User: The target is hexitol phosphatase B from Tessaracoccus coleopterorum.

Target sequence: MAAQWTVGLASSSPRVLIDTIIEQLAIGDVVTTSVSTEEIGGVGKPAPDVYLEVCRRLNADPARSIAIEDAPNGIRSAHAAGMKVIAVPPHFHPPTADVLSLAHLVIDSLEELSVDRIAALLEA

Starting minibinder: SVSLEEVKEVYRKLRDFVNKVLQNPDLLDEWVRRFKDAIKKKYGDPDMSDDEIRDALRKMLREDFLTVIFVLNPSH

The predicted pose of the binder on its target:
């Protein structure tokens, strides 16, 4: 069977901004759920709460879930949630080496990801 | 549920959006207007100036925006 994935978004953005972006980028067919930190009492990154809530809505174990991140507070938040973290540092203002060390995998491009590589990450 | 390539495509669209808006002040201003329109439609007039919305949007795009969470479906 081909691998199938369920996708969520976690953001400190207000709900209306998240919904507007999902609509305008036409990604609603892929994104199953989204969580704004304002919907969970305003607790923001680097606290893990927003990621834990996405995992809960997806009925997923955080320890068997993956976050793709490019920002320091997001890397810290996903790591604190006990998730597997893939960092894709941006060219400008990349996270520091100390922050990137929290990621299980640091890549330059999503072209580096494959099902086999993700499976190996989840098994570790 | 979706394929890994569809997960990657969502991330690419989000990252491209962030990069373009951060690099282009006119596009940032357009998104400030879109955000204000969306707030007004849902909640009525926002109690924020254009500059406050712009600063919040720039901060969100630089620091917080791009988390894509995905899980393998637990079916066999």
């Amino acid at each position: 069977m081909a691998a199938q994935w369920t996708v969520g978004l976690a953001s400190s953005s207000p709900r209306v901004l998240i919904d507007t972006i999902i609509e305008q980028l036409a990604i609603g067919d892929v994104v199953t759920t989204s969580v704004s930190t304002e919907e969970i009492g305003g607790v923001g990154k680097p606290a893990p709460d927003v990621y834990l809530e996405v995992c809960r809505r997806l009925n997923a174990d955080p320890a068997r879930s993956i976050a793709i991140e490019d920002a320091p507070n997001g890397i810290r938040s996903a790591h604190a949630a006990g998730m597997k973290v893939i960092a894709v540092p941006p060219h400008f203002h990349p996270p520091t080496a100390d922050v990137l060390s929290l990621a299980h995998l640091v890549i330059d491009s999503l072209e580096e990801l494959s099902v086999d590589r993700i499976a190996a990450l989840l098994e570790a | 549920s979706v394929s890994l390539e569809e997960v990657k495509e969502v991330y690419r669209k989000l990252r491209d959006f962030v990069n373009k808006v951060l690099q282009n002040p006119d596009l940032l201003d357009e998104w400030v207007r879109r955000f204000k329109d969306a707030i007004k439609k849902k909640y009525g007039d926002p109690d924020m100036s254009d500059d406050e919305i712009r600063d919040a949007l720039r901060k969100m795009l630089r620091e917080d925006f791009l988390t894509v969470i995905f899980v393998l479906n637990p079916s066999h």

Model: All structures and binding effects here are predicted rather than measured, and may be mistaken.

User: Which direction does affinity move with E63Y+I69V?

Model: Nowhere much, in the prediction, so the starting design remains the baseline. In the binder's strand, valine keeps isoleucine's backbone hydrogen bond to target G8 and its packing against Y51, V54 and M83. Binder position 63 only grazes target A71 either way.

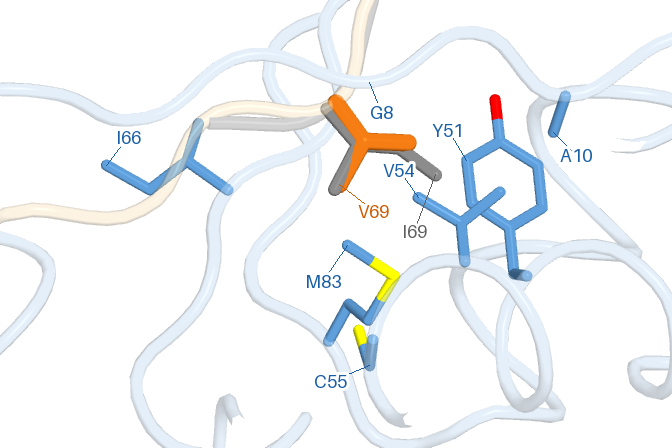
I69V near target G8, Y51, V54 and M83, with the old side chain gray, the new one orange and target residues blue. The close-ups each come from a single predicted structure, whose polar contacts are dashed; the description keeps to bonds found in a majority of the models.

User: Does L4K+V10E strengthen the binder's hold?

Model: No, predicted binding gets far weaker. In the first helix, L4 rests against target S114, V115 and I118, whereas lysine contacts W5 and I118. Glutamate inherits V10's place beside target I27 and V30. Both edits put charge against nonpolar surface, probably a costly place to shed water.

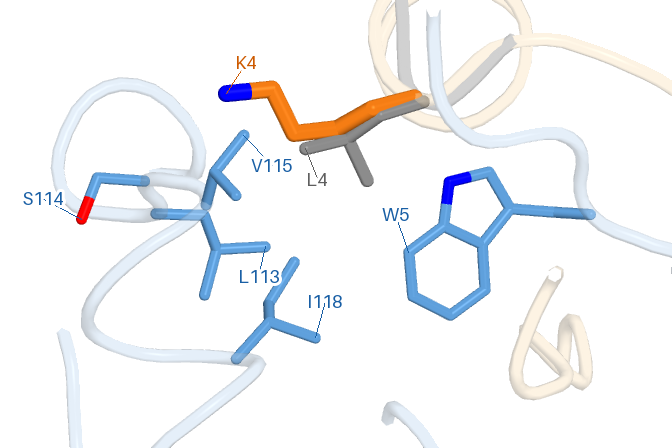
L4K beside target W5, S114, V115 and I118.

User: Does R15E+L22V bind more tightly than the baseline?

Model: No, it is predicted to bind about as tightly. Glutamate loses R15's contacts with target D70 and V88, including a hydrogen bond, so these seem dispensable. Binder position 22 has no lasting target contact before or after.

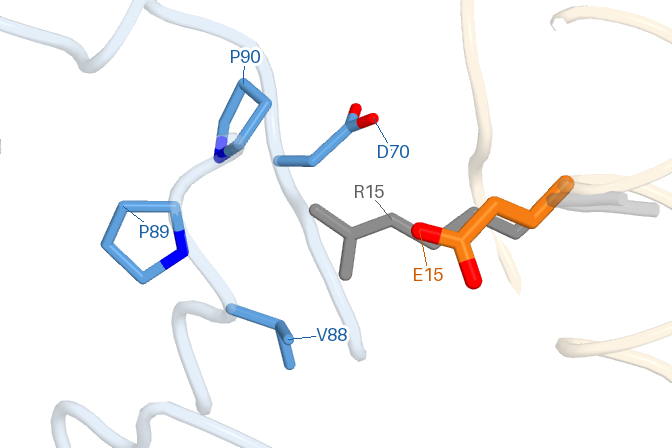
R15E near target D70 and V88.

User: Rate T67S+L72P: helps, hurts, or neutral?

Model: It helps predicted binding and becomes the baseline. Serine keeps threonine's hydrogen bonds to target K45, Y51 and E69 and adds backbone pairing with A10. At the strand's other end, proline stays against target W5 while trading A3 for L122. Either the added pairing or proline's rigidity and packing could be responsible.

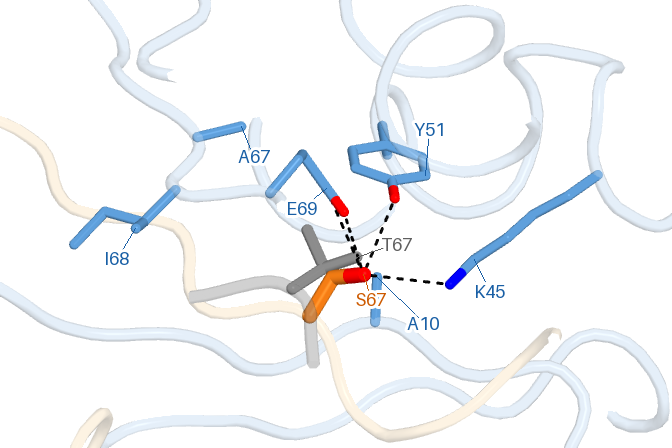
T67S among target A10, K45, Y51 and E69.

User: How's binding affected by V7L+D64N?

Model: Negatively, in the prediction. The binder's loop residue D64 forms a hydrogen bond with target S12 and a salt bridge with K45; neutral asparagine loses both. Leucine retains V7's contacts with target W5 and V7, making the lost charge the likelier cause.

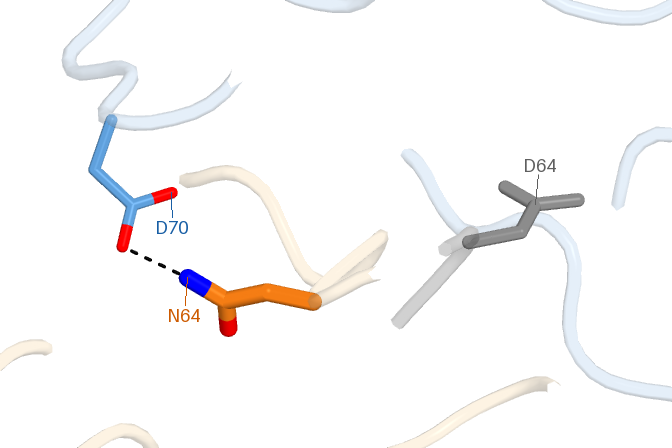
D64N near target D70, with the old binder overlaid on the new pose.

User: Briefly: V71T+N73A and binding?

Model: No real predicted effect. Threonine keeps the backbone pairing with target T6 and adds hydrogen bonds to R64 and S65. Alanine drops N73's hydrogen bond to target T6 but still pairs with Q4. The preserved backbone pairing may matter more than these side chains.

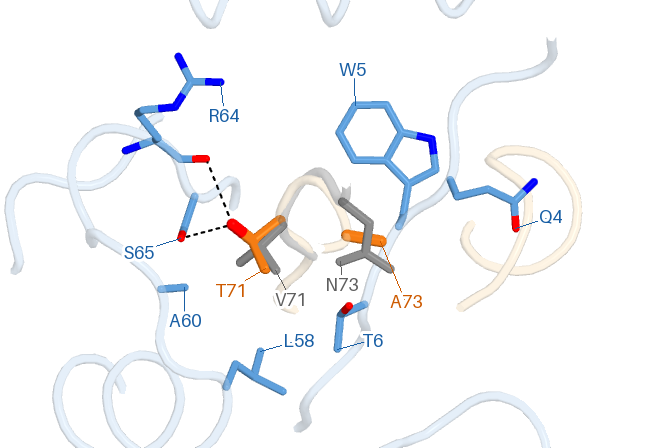
V71T+N73A alongside target Q4, T6, R64 and S65.

User: Which way does affinity go with V68S+N73F?

Model: Downward, as modelled. Binder V68 lies against target L9 and pairs with the backbone of I68; serine does neither. Phenylalanine loses N73's hydrogen bonds to target Q4 and T6. The strand appears to loosen at both sites, so either edit could be responsible.

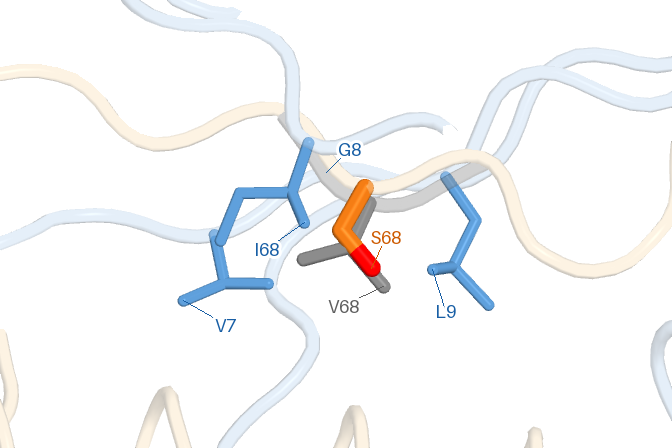
V68S near target L9 and I68.

User: Does F35H+H76N strengthen the hold on the target?

Model: Yes, it strengthens predicted binding, and both edits join the baseline. In the second helix, histidine keeps F35's contacts with target L17 and T20 but leaves I21. At the binder's tail, asparagine loses H76's contact with target M1. These changes don't readily explain the gain.

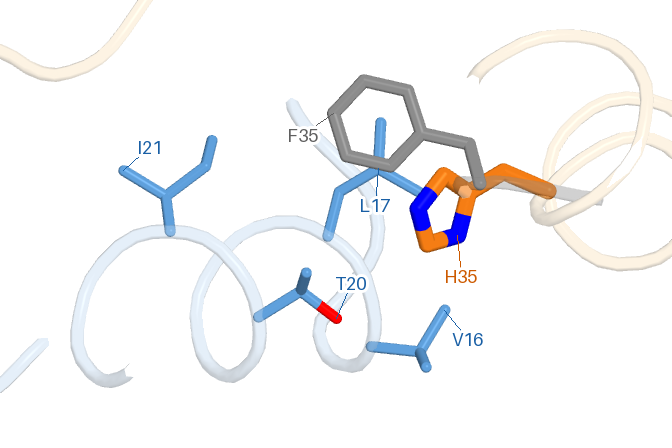
F35H beside target L17, T20 and I21.

User: Does L14W+I69M bind more tightly than this baseline?

Model: No, less tightly, by prediction. Tryptophan extends L14's contact with target L25 to L9, I21 and I27. Methionine, however, loses I69's backbone bond to target G8 and its packing on Y51. Disturbed strand pairing may outweigh the extra contact, or tryptophan may crowd its site.

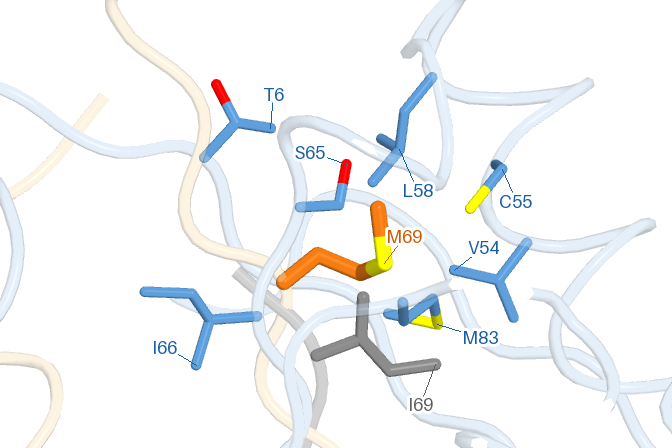
I69M among target V54, C55, L58 and M83.

User: Is S1N+W31Q helpful, harmful, or neutral?

Model: Neutral, as computed. Asparagine still touches target Q4 but lacks S1's hydrogen bond. Glutamine largely gives up W31's packing against target T20 and I21, suggesting that the big ring contributes little.

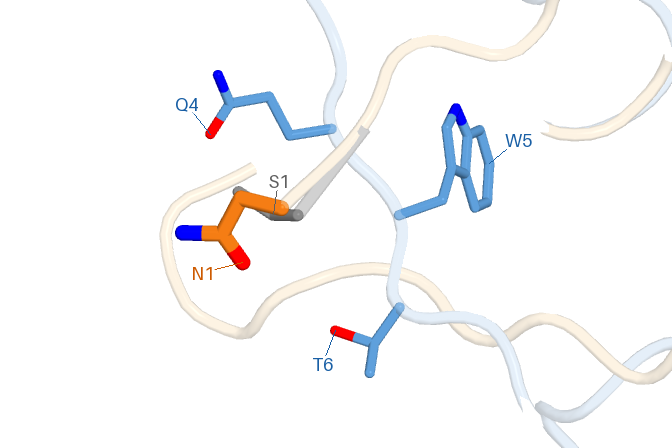
S1N near target Q4, W5 and T6.

User: How does W31L+V68S affect binding?

Model: Negatively, according to the prediction. Leucine loses W31's packing on target T20 and I21. Serine keeps the backbone pairing with target I68 this time, but again loses valine's contact with L9. Since losing the tryptophan is tolerated in S1N+W31Q, suspicion falls on the small, polar serine.

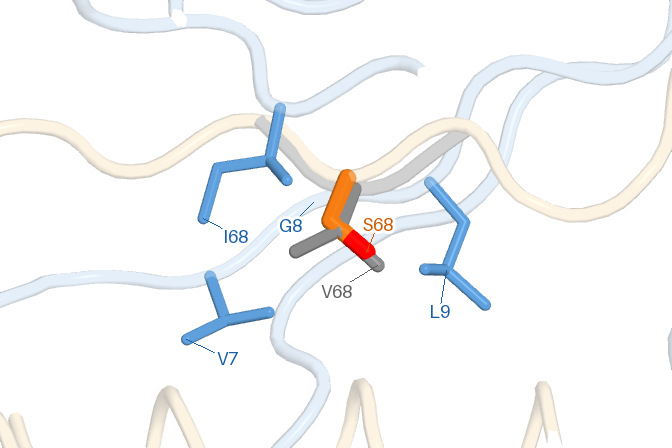
V68S alongside target V7, G8, L9 and I68.

User: Briefly: F70Y+P72Y and binding?

Model: It impairs predicted binding. Binder F70 nestles among target W5, I66, I68 and I118, while tyrosine moves to T6 and A60, the baseline partners of binder V71. Y72 loses proline's contacts with target W5 and L122. The strand seems to slip out of register, perhaps because the added hydroxyl or bulk fits poorly.

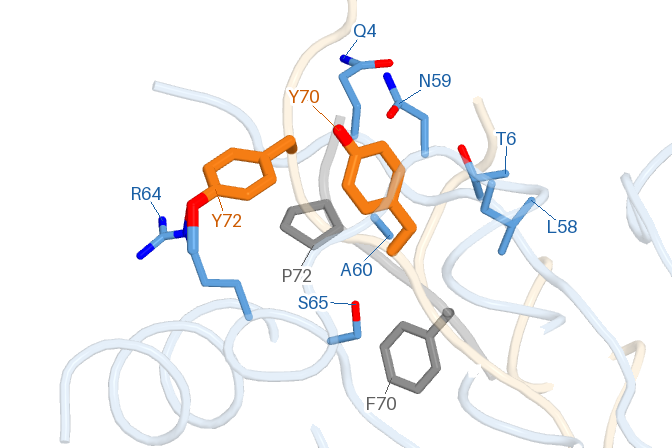
F70Y+P72Y near target Q4, T6, A60 and R64.

User: Where does affinity move with I69V+N73A?

Model: Predicted affinity stays about level. Valine again preserves isoleucine's contacts with target G8, Y51, V54 and M83. Alanine loses the hydrogen bond to target T6 but keeps pairing with Q4, so the strand apparently stays seated.

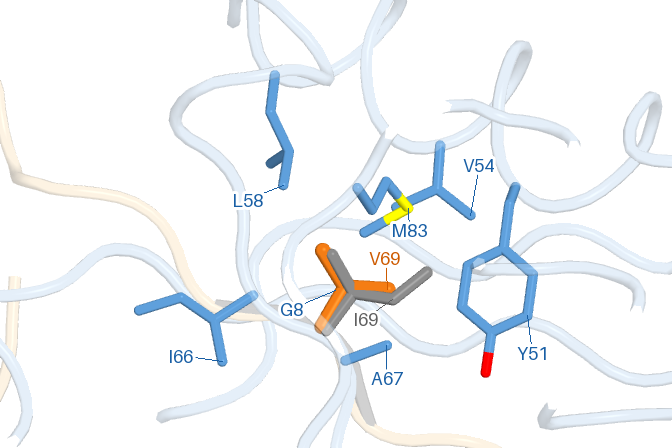
I69V among target G8, Y51, V54 and M83.

User: Does F70W+N73Y strengthen binding?

Model: No, modelled binding gets weaker. Tryptophan keeps F70's partners and adds target L113, while tyrosine keeps pairing with target Q4 but loses N73's bond to T6. Alanine loses that bond in neutral designs, so excess bulk at either position is a better guess, though the contacts don't settle it.

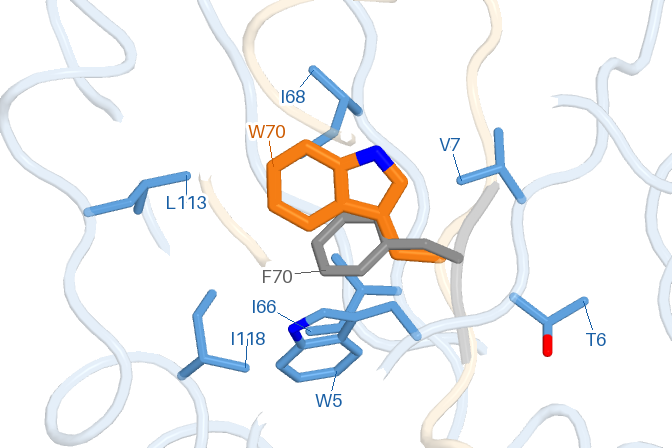
F70W among target W5, I66, I68, L113 and I118.

User: Does M60I+D64W bind more tightly than the baseline?

Model: No, it is expected to bind less tightly. Isoleucine keeps M60's contact with target S13 but loses P14. Tryptophan reaches target K45 through a backbone hydrogen bond, but forfeits aspartate's salt bridge and its hydrogen bonding to S12. As with D64N, this suggests the site prefers a small acidic residue.

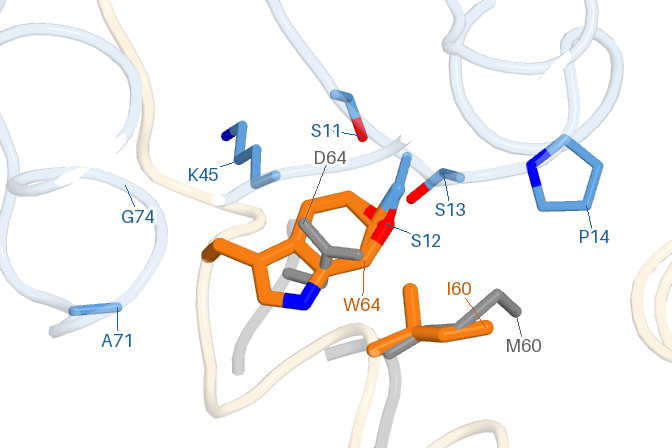
M60I+D64W near target S12, S13, P14 and K45.

User: Rate L4A+E6F: helps, hurts, or neutral?

Model: It hurts predicted binding badly. Alanine scarcely reaches target V115 and I118, which L4 covers. Binder E6 only brushes target V30, and phenylalanine finds no stable partner. Lost hydrophobic packing at position 4 is the likelier cause, though the edits aren't separated.

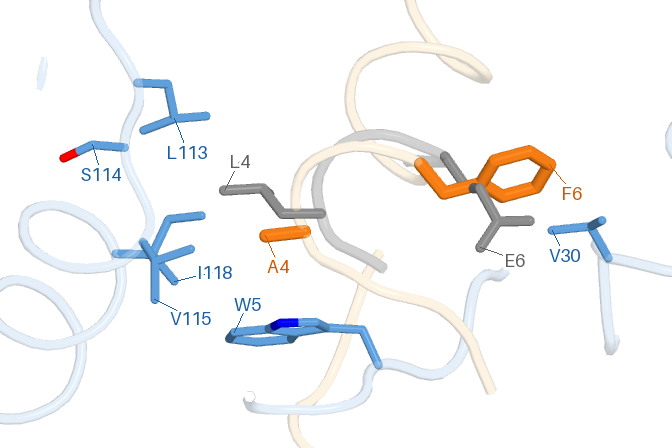
L4A+E6F near target W5, V30, V115 and I118.

User: How's binding affected by W31Y+V68L?

Model: It isn't, really, in the prediction. Tyrosine lies against target L17 and T20 instead of T20 and I21. Leucine preserves valine's packing on target L9 and pairing with I68, consistent with a need for a nonpolar side chain there.

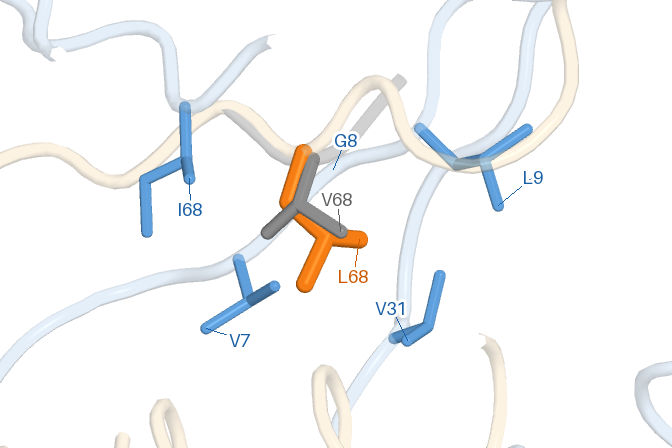
V68L beside target L9, V31 and I68.

User: Briefly: V2A+L66A and binding?

Model: Essentially no computed effect. Binder A2 keeps the backbone pairing with target W5 while losing valine's contact with V30. Binder A66 gives up leucine's packing against target L9, S11, I18 and I21. The contacts don't explain why that loss is tolerated.

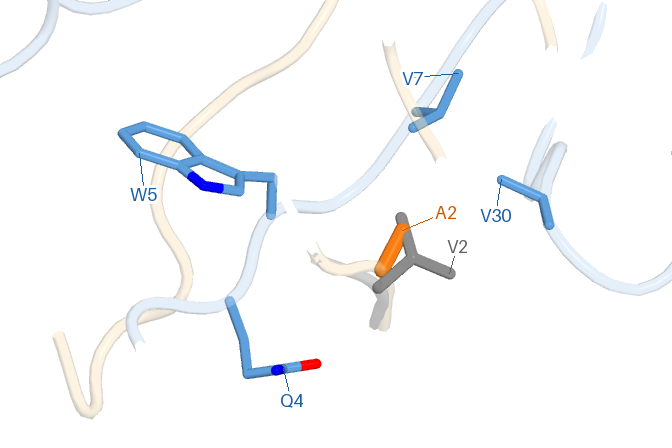
V2A near target Q4, W5 and V30.

User: Which direction does affinity move with L4F+L66N?

Model: It stays roughly put, as predicted. Phenylalanine covers L4's patch on target S114, V115 and I118 and also reaches W5 and L113, although binder K8 loses its hydrogen bonds nearby. Asparagine exchanges L66's mostly nonpolar contacts for a hydrogen bond to target D70. Position 4 seems to accept a larger hydrophobic residue.

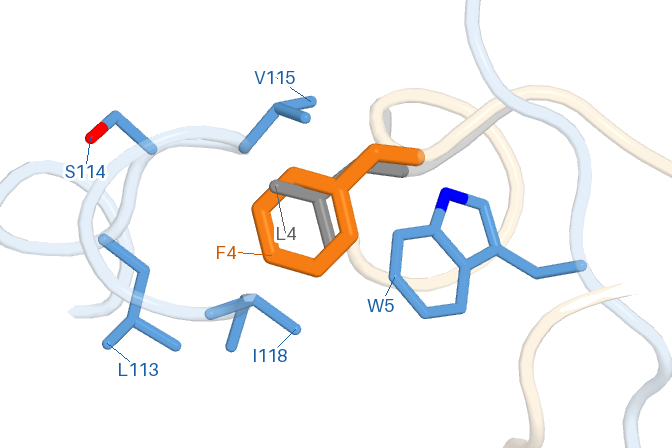
L4F among target W5, L113, V115 and I118.

User: Which design is best overall, and what does this target want?

Model: The best carries T67S+L72P and F35H+H76N, and is predicted to bind far better than the start, with a confidently modelled interface.

Final sequence: SVSLEEVKEVYRKLRDFVNKVLQNPDLLDEWVRRHKDAIKKKYGDPDMSDDEIRDALRKMLREDFLSVIFVPNPSN

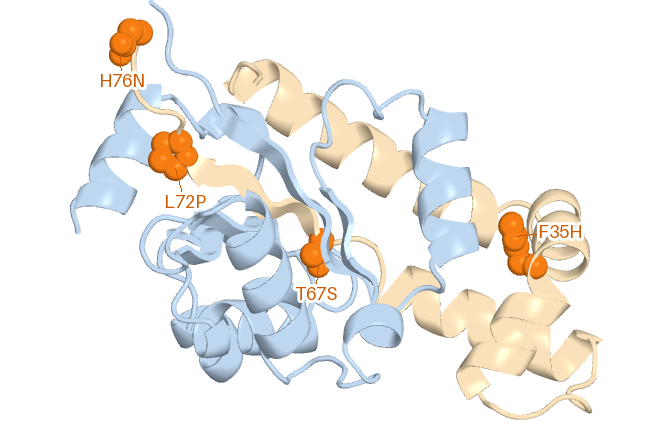
The final complex, with the target pale blue, the binder pale orange and side chains changed from the start as orange spheres.

The predictions favor a binder strand, positions 67 to 72, whose backbone pairs with target T6, G8 and A10 on one side and I66 and I68 on the other. Because the edits come in pairs, individual preferences are inferences. Along that strand, the favored residues are serine at 67, valine or leucine at 68, isoleucine or valine at 69, phenylalanine at 70, valine or threonine at 71 and proline at 72.

Beyond the strand, they favor leucine or phenylalanine at binder position 4 to cover target V115 and I118, and aspartate at 64 to engage target S12 and K45. Binder H35 and N76 are favored together, for unclear reasons, while positions 15, 31 and 66 tolerate substantial change.

They argue against charge on the first helix's nonpolar face at 4 and 10, a tiny side chain at 4, serine at 68, removing the acid at 64, and replacements at 69, 70 or 72 that crowd the strand or disrupt its pairing.